A binder for this site on the MmyB-like transcription regulator ligand binding domain-containing protein from Nocardia faced a mixed surface. Tyrosines and aliphatic side chains lay among aspartates, a glutamate and arginines, mostly on strands and loops. The chemical problem was to cover the nonpolar groups while leaving the neighboring charges either a partner or access to water.

Target sequence: MARASSPRRDSRPTSTTLPSGKILRAYLDPLQTVLDGNEVLHRMMPCLDKADHNGMRWMLTQPPVTRVYGWRGELLDLVRNLRTVLARYRNDPRAQELVRTLRKDIAFRSAWDGTPMQVTYDWPRTTPMRLRIPGTRQPLALNLEINEYGACSEVLVVHGLYSTPAIVC

Starting minibinder, 84 residues: SDDDDPTEAGQLRRIERGWGKMAELIRQLREVAARSTAAERRAARARNAALLQRKVDEYAPGNPRLRPILESLKYRAILSIYPD

All structures and binding outcomes here were computed, and none was measured experimentally.

## Step 1: L73R

Against the starting design, the L73R variant lost heavily on predicted affinity. L73, on binder helix 3, had rested against target E154 and V155. The variant could not be placed reliably, so its contacts were unknown. Burying a charge beside the valine may have cost more than pairing with the glutamate could repay. Leucine stayed.

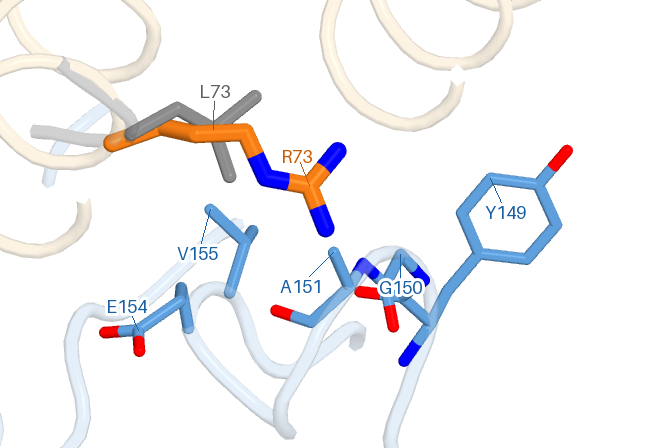
L73R laid onto the earlier pose, with the old side chain in gray, the new in orange, and target residues including Y149, E154 and V155 in blue. Each close-up shows one of several predicted models, with close polar atoms joined by dashes; the text follows the consensus of the predictions, so the two can differ.

## Step 2: R65N

Modeling suggested that R65N greatly loosened binding relative to the working design. R65, on binder helix 3, had lain against target D36 and formed a salt bridge with it. The variant had no dependable binding mode, plausibly because a short, neutral asparagine could not replace that ion pair. Arginine was retained.

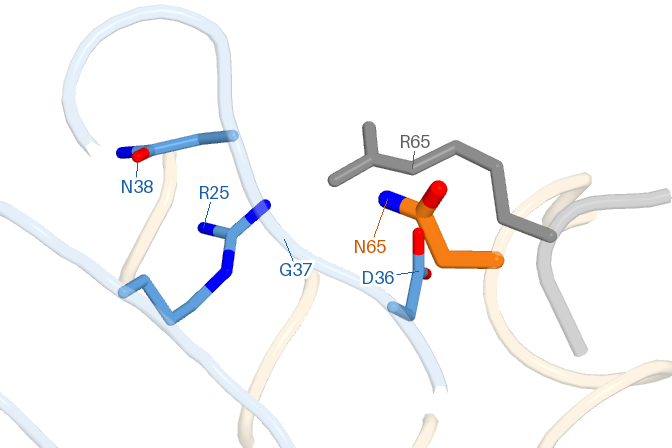
R65N beside target R25, D36, G37 and N38.

## Step 3: I69V

With I69V, predicted binding was sharply diminished. I69, on binder helix 3, had touched target Y27 and L35. Valine, one carbon smaller, may have left this hydrophobic patch underfilled, although the modeled complex was too uncertain to show it. The substitution was dropped.

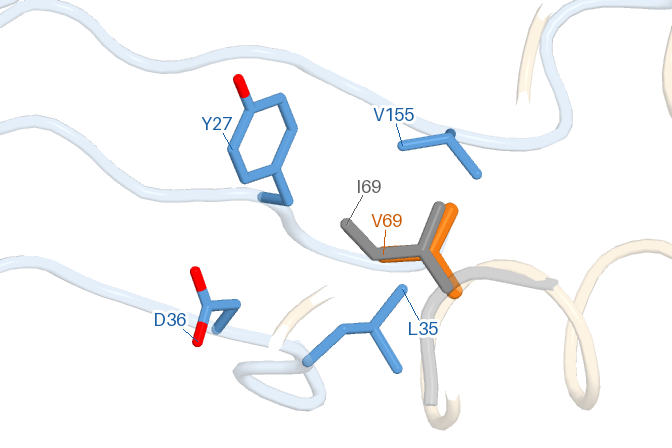
I69V laid onto the earlier pose, near target Y27, L35, D36 and V155.

## Step 4: R30I

The R30I variant fell far behind the working design on predicted affinity. R30, on binder helix 1, had only grazed target A151, C152 and E154, and no trustworthy arrangement emerged with isoleucine. Such light contacts did not explain so large a loss. The starting sequence remained the working design.

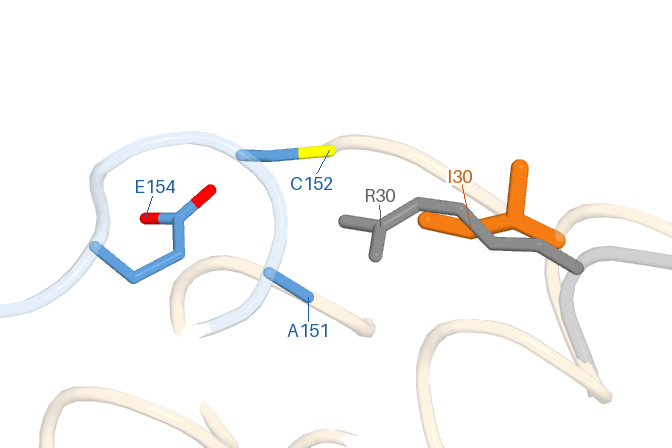
R30I laid onto the earlier pose, near target A151, C152 and E154.

## Step 5: R76F

The modeled complex suggested that R76F greatly tightened binding. R76, on binder helix 3, had formed salt bridges with target D29 and D92 while touching P30, L31 and E154. Phenylalanine gave up both bridges and lay against target D29, P30, L31, Y89 and E154. Despite its acidic rim, this pocket apparently rewarded nonpolar packing more than ion pairs, which must repay the cost of shedding water.

Elsewhere, binder R30 gained a salt bridge to target E154, and binder A77 came against the same glutamate. Binder E8 left target N38, and binder E16 lost its hydrogen bond and packing with target Y27. R76F entered the working design.

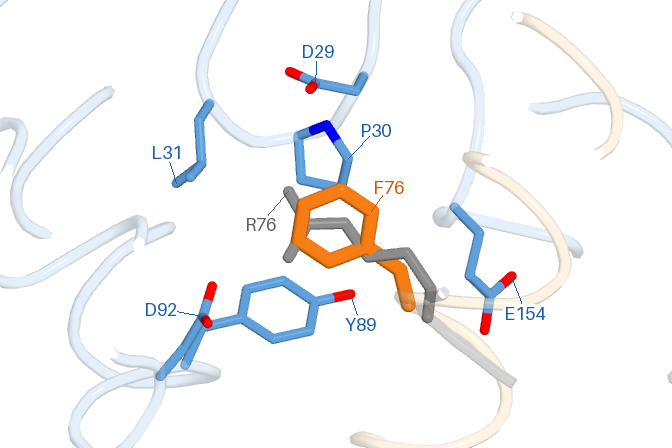
R76F among target D29, P30, L31, Y89, D92 and E154.

## Step 6: L73M

Predicted binding was essentially unaffected by L73M. Leucine had touched target E154 and V155, whereas methionine touched only V155. Binder I69 also exchanged its contact with target V155 for one with L35. The flexible, nonpolar methionine seemed to rearrange the packing without net benefit, and it was not adopted at this step.

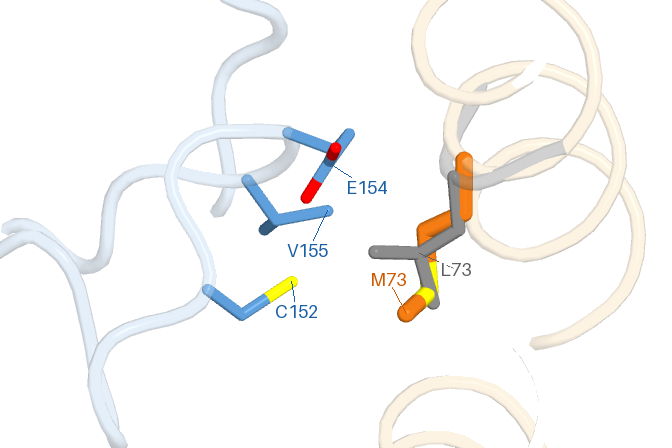
L73M beside target C152, E154 and V155.

## Step 7: W19I

Against the working design, the W19I variant won on predicted affinity. W19, on binder helix 1, had spanned target Y27, Y149, V155 and V157, while isoleucine reached only the tyrosines. Binder E16, however, recovered its hydrogen bond and packing with target Y27 and added a backbone hydrogen bond with target Y149. Removing the bulky indole may have let the helix settle better against the strands. W19I was carried forward with R76F.

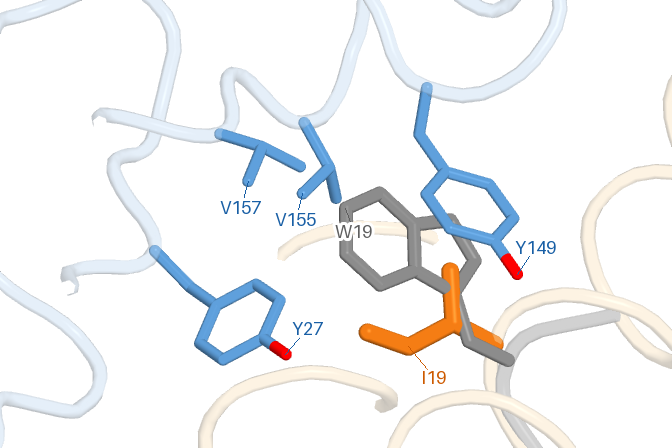
W19I beside target Y27, Y149, V155 and V157.

## Step 8: I19T

In the modeled complex, I19T left binding about the same. Threonine, also branched at its beta carbon, kept the contacts with target Y27 and Y149. Binder E16 lost its interactions with both tyrosines, but target Y149 gained a backbone hydrogen bond with binder G20 and packing with binder A23. These changes may have offset one another. Isoleucine stayed.

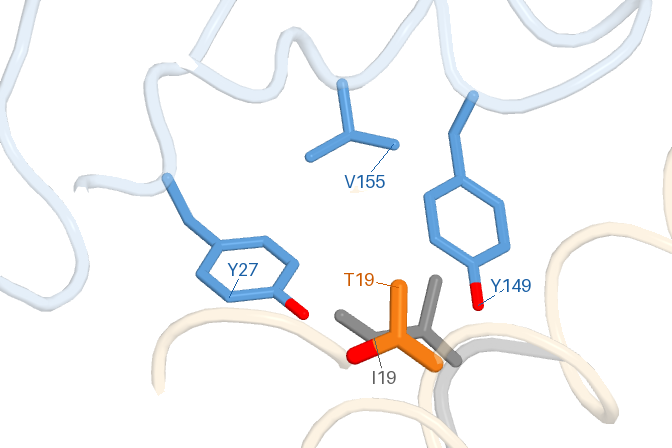
I19T beside target Y27, Y149 and V155.

## Step 9: F76H

When F76H was examined, predicted binding was diminished. Histidine preserved the contacts with target D29, P30, Y89 and E154 but no longer reached L31, and binder E16 lost its hydrogen bond with target Y149. The smaller, more polar ring was probably a poorer match for the hydrophobic part of the pocket. Phenylalanine was retained.

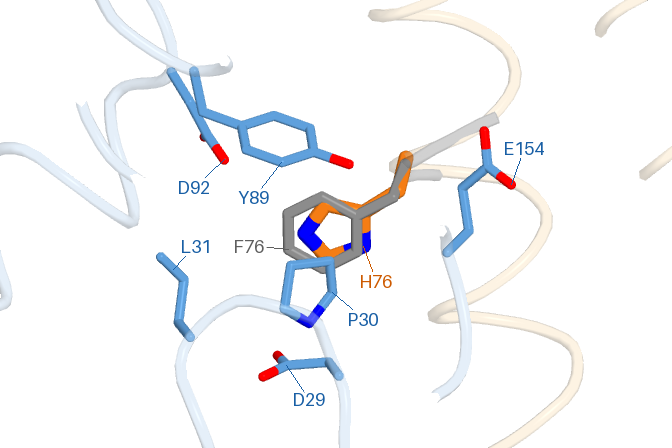
F76H among target D29, P30, L31, Y89, D92 and E154.

## Step 10: Y75P

The Y75P variant lost to the working design on predicted affinity. Y75, on binder helix 3, had hydrogen-bonded to target D92 and leaned on D92 and R94. Proline kept only the R94 contact. Binder F76 also reached target R94, while binder E16 lost its hydrogen bond with target Y149. Both the missing interactions and proline's tendency to distort helices could have contributed. Tyrosine stayed.

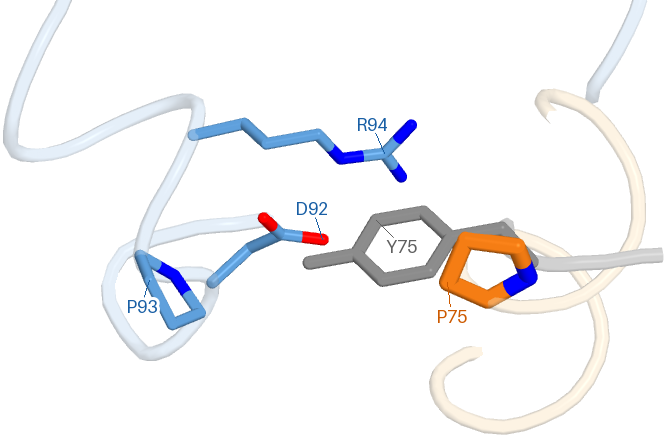
Y75P beside target D92, P93 and R94.

## Step 11: L73M

Modeling suggested that L73M, now made on the W19I/R76F design, tightened binding. Methionine touched target E154 and V155, just as leucine had, so the contacts alone did not explain the gain. Only W19I distinguished this background from that of step 6, which suggested that the two binder positions influenced each other, perhaps through packing around target V155. The working design became W19I/L73M/R76F.

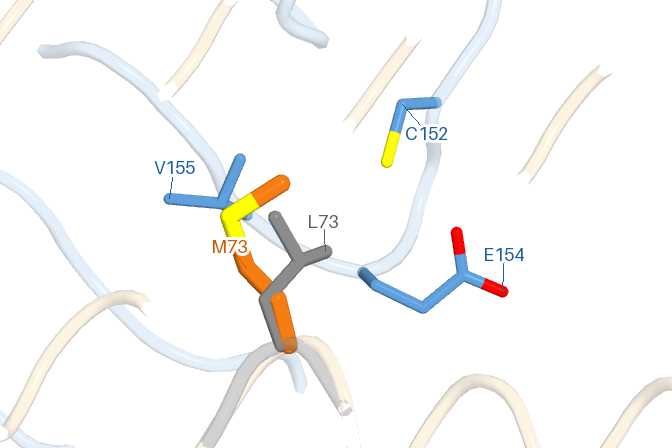
L73M with the earlier binder laid onto the new pose, near target C152, E154 and V155.

## Step 12: L79I

L79I had little effect on predicted binding. At this position on binder helix 3, both isomers lay against target Y89 and D92, suggesting that the contact tolerated either branching pattern. Leucine was kept.

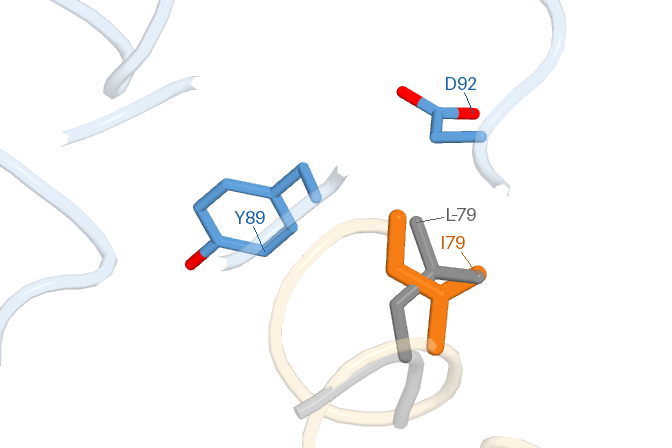
L79I beside target Y89 and D92.

## Step 13: I19Q

Against the working design, the I19Q variant lost on computed affinity. Glutamine kept the contact with target Y149 but traded Y27 for V155, and binder E16 lost its hydrogen bonds with both target tyrosines. Polarity or those lost bonds alone seemed insufficient explanations, since threonine had been tolerated with similar losses. A compact, beta-branched side chain against target Y27 better fitted the whole series. Isoleucine remained.

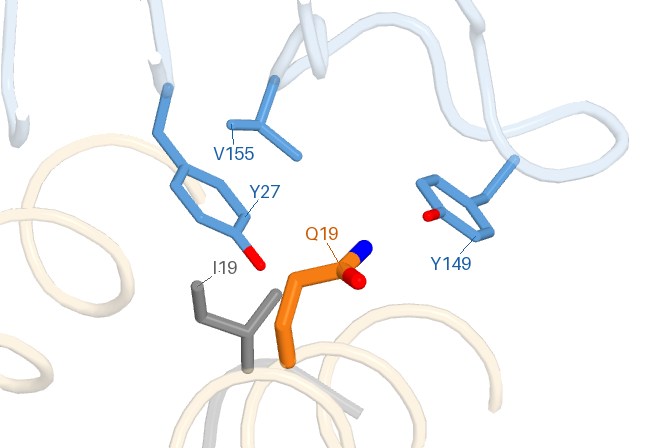
I19Q beside target Y27, Y149 and V155.

## Step 14: R30N

The modeled complex suggested that R30N did not appreciably change binding. Arginine's salt bridge to target E154 disappeared, asparagine found no lasting partner, and binder S80 lost its hydrogen bond to the same glutamate. Both interactions thus appeared dispensable here. The contrast with R30I could have reflected either the side chain or the changed background. Arginine stayed.

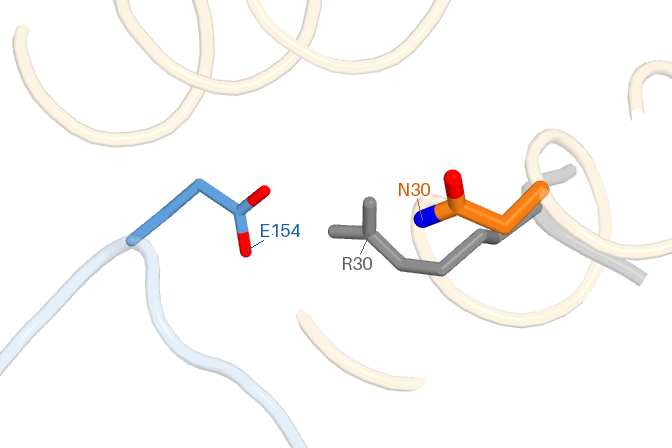
R30N with target E154.

## Step 15: A77S

With A77S, predicted binding was largely unaffected. Alanine and serine each sat against target E154 from binder helix 3, and the added hydroxyl made no new hydrogen bond to the target. Either small residue seemed to fit, and alanine was retained.

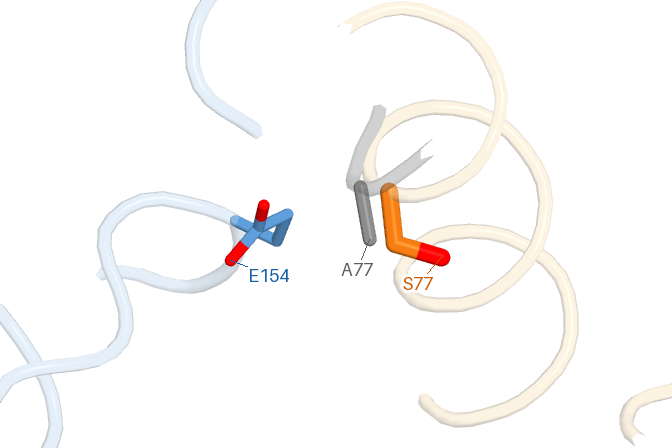
A77S with target E154.

## Step 16: F76I

The F76I variant roughly tied with the working design on predicted affinity. Isoleucine kept the contacts with target P30, Y89 and E154 but not D29 or L31. Binder L79 exchanged packing against target Y89 for a backbone hydrogen bond with target N91. Binder I69 left target L35, and binder S80 lost its hydrogen bond to target E154.

Neither an aromatic ring nor contact with target L31 therefore seemed essential, which made polarity the likelier cause of histidine's deficit. Phenylalanine was kept.

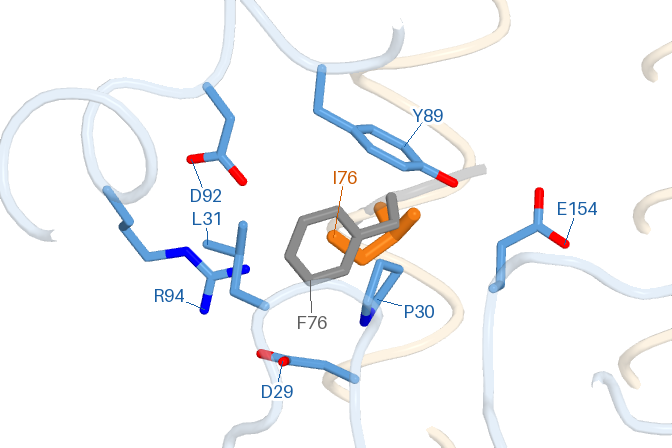
F76I among target D29, P30, L31, Y89, D92, R94 and E154.

## The resulting design

The best design overall was W19I/L73M/R76F. It had a confidently modeled interface and ranked far above the start in predicted binding.

Final sequence: SDDDDPTEAGQLRRIERGIGKMAELIRQLREVAARSTAAERRAARARNAALLQRKVDEYAPGNPRLRPILESMKYFAILSIYPD

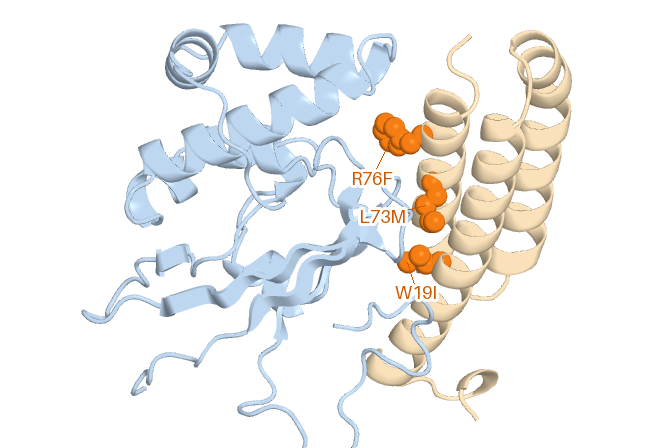
The whole complex, with the target in pale blue, the binder in pale orange, and binder I19, M73 and F76 as orange spheres.

## What the target wanted from a binder

The predictions favored an interface carried by binder helices 1 and 3. The largest gain came at binder position 76, where the pocket around target P30 and Y89 preferred a hydrophobic side chain, with phenylalanine and isoleucine performing alike. Binder position 73 also suited a nonpolar residue against target V155, with methionine ahead of leucine once binder I19 was present. Elsewhere on helix 3, the predictions favored keeping R65 for target D36, I69 for target Y27 and L35, and Y75 for target D92 and R94. Binder positions 77 and 79 accepted conservative changes.

On helix 1, they favored a compact, beta-branched residue at position 19, facing target Y27 and Y149. Binder E16 bridged to target R25 and hydrogen-bonded with both tyrosines, although it was never varied itself.

The binder choices that the predictions disfavored were arginine at 73 or 76, histidine at 76, tryptophan or glutamine at 19, and proline at 75. Shortening the side chain at 65 or 69 and placing isoleucine at 30 were also strongly disfavored, though each was tested only in the starting design.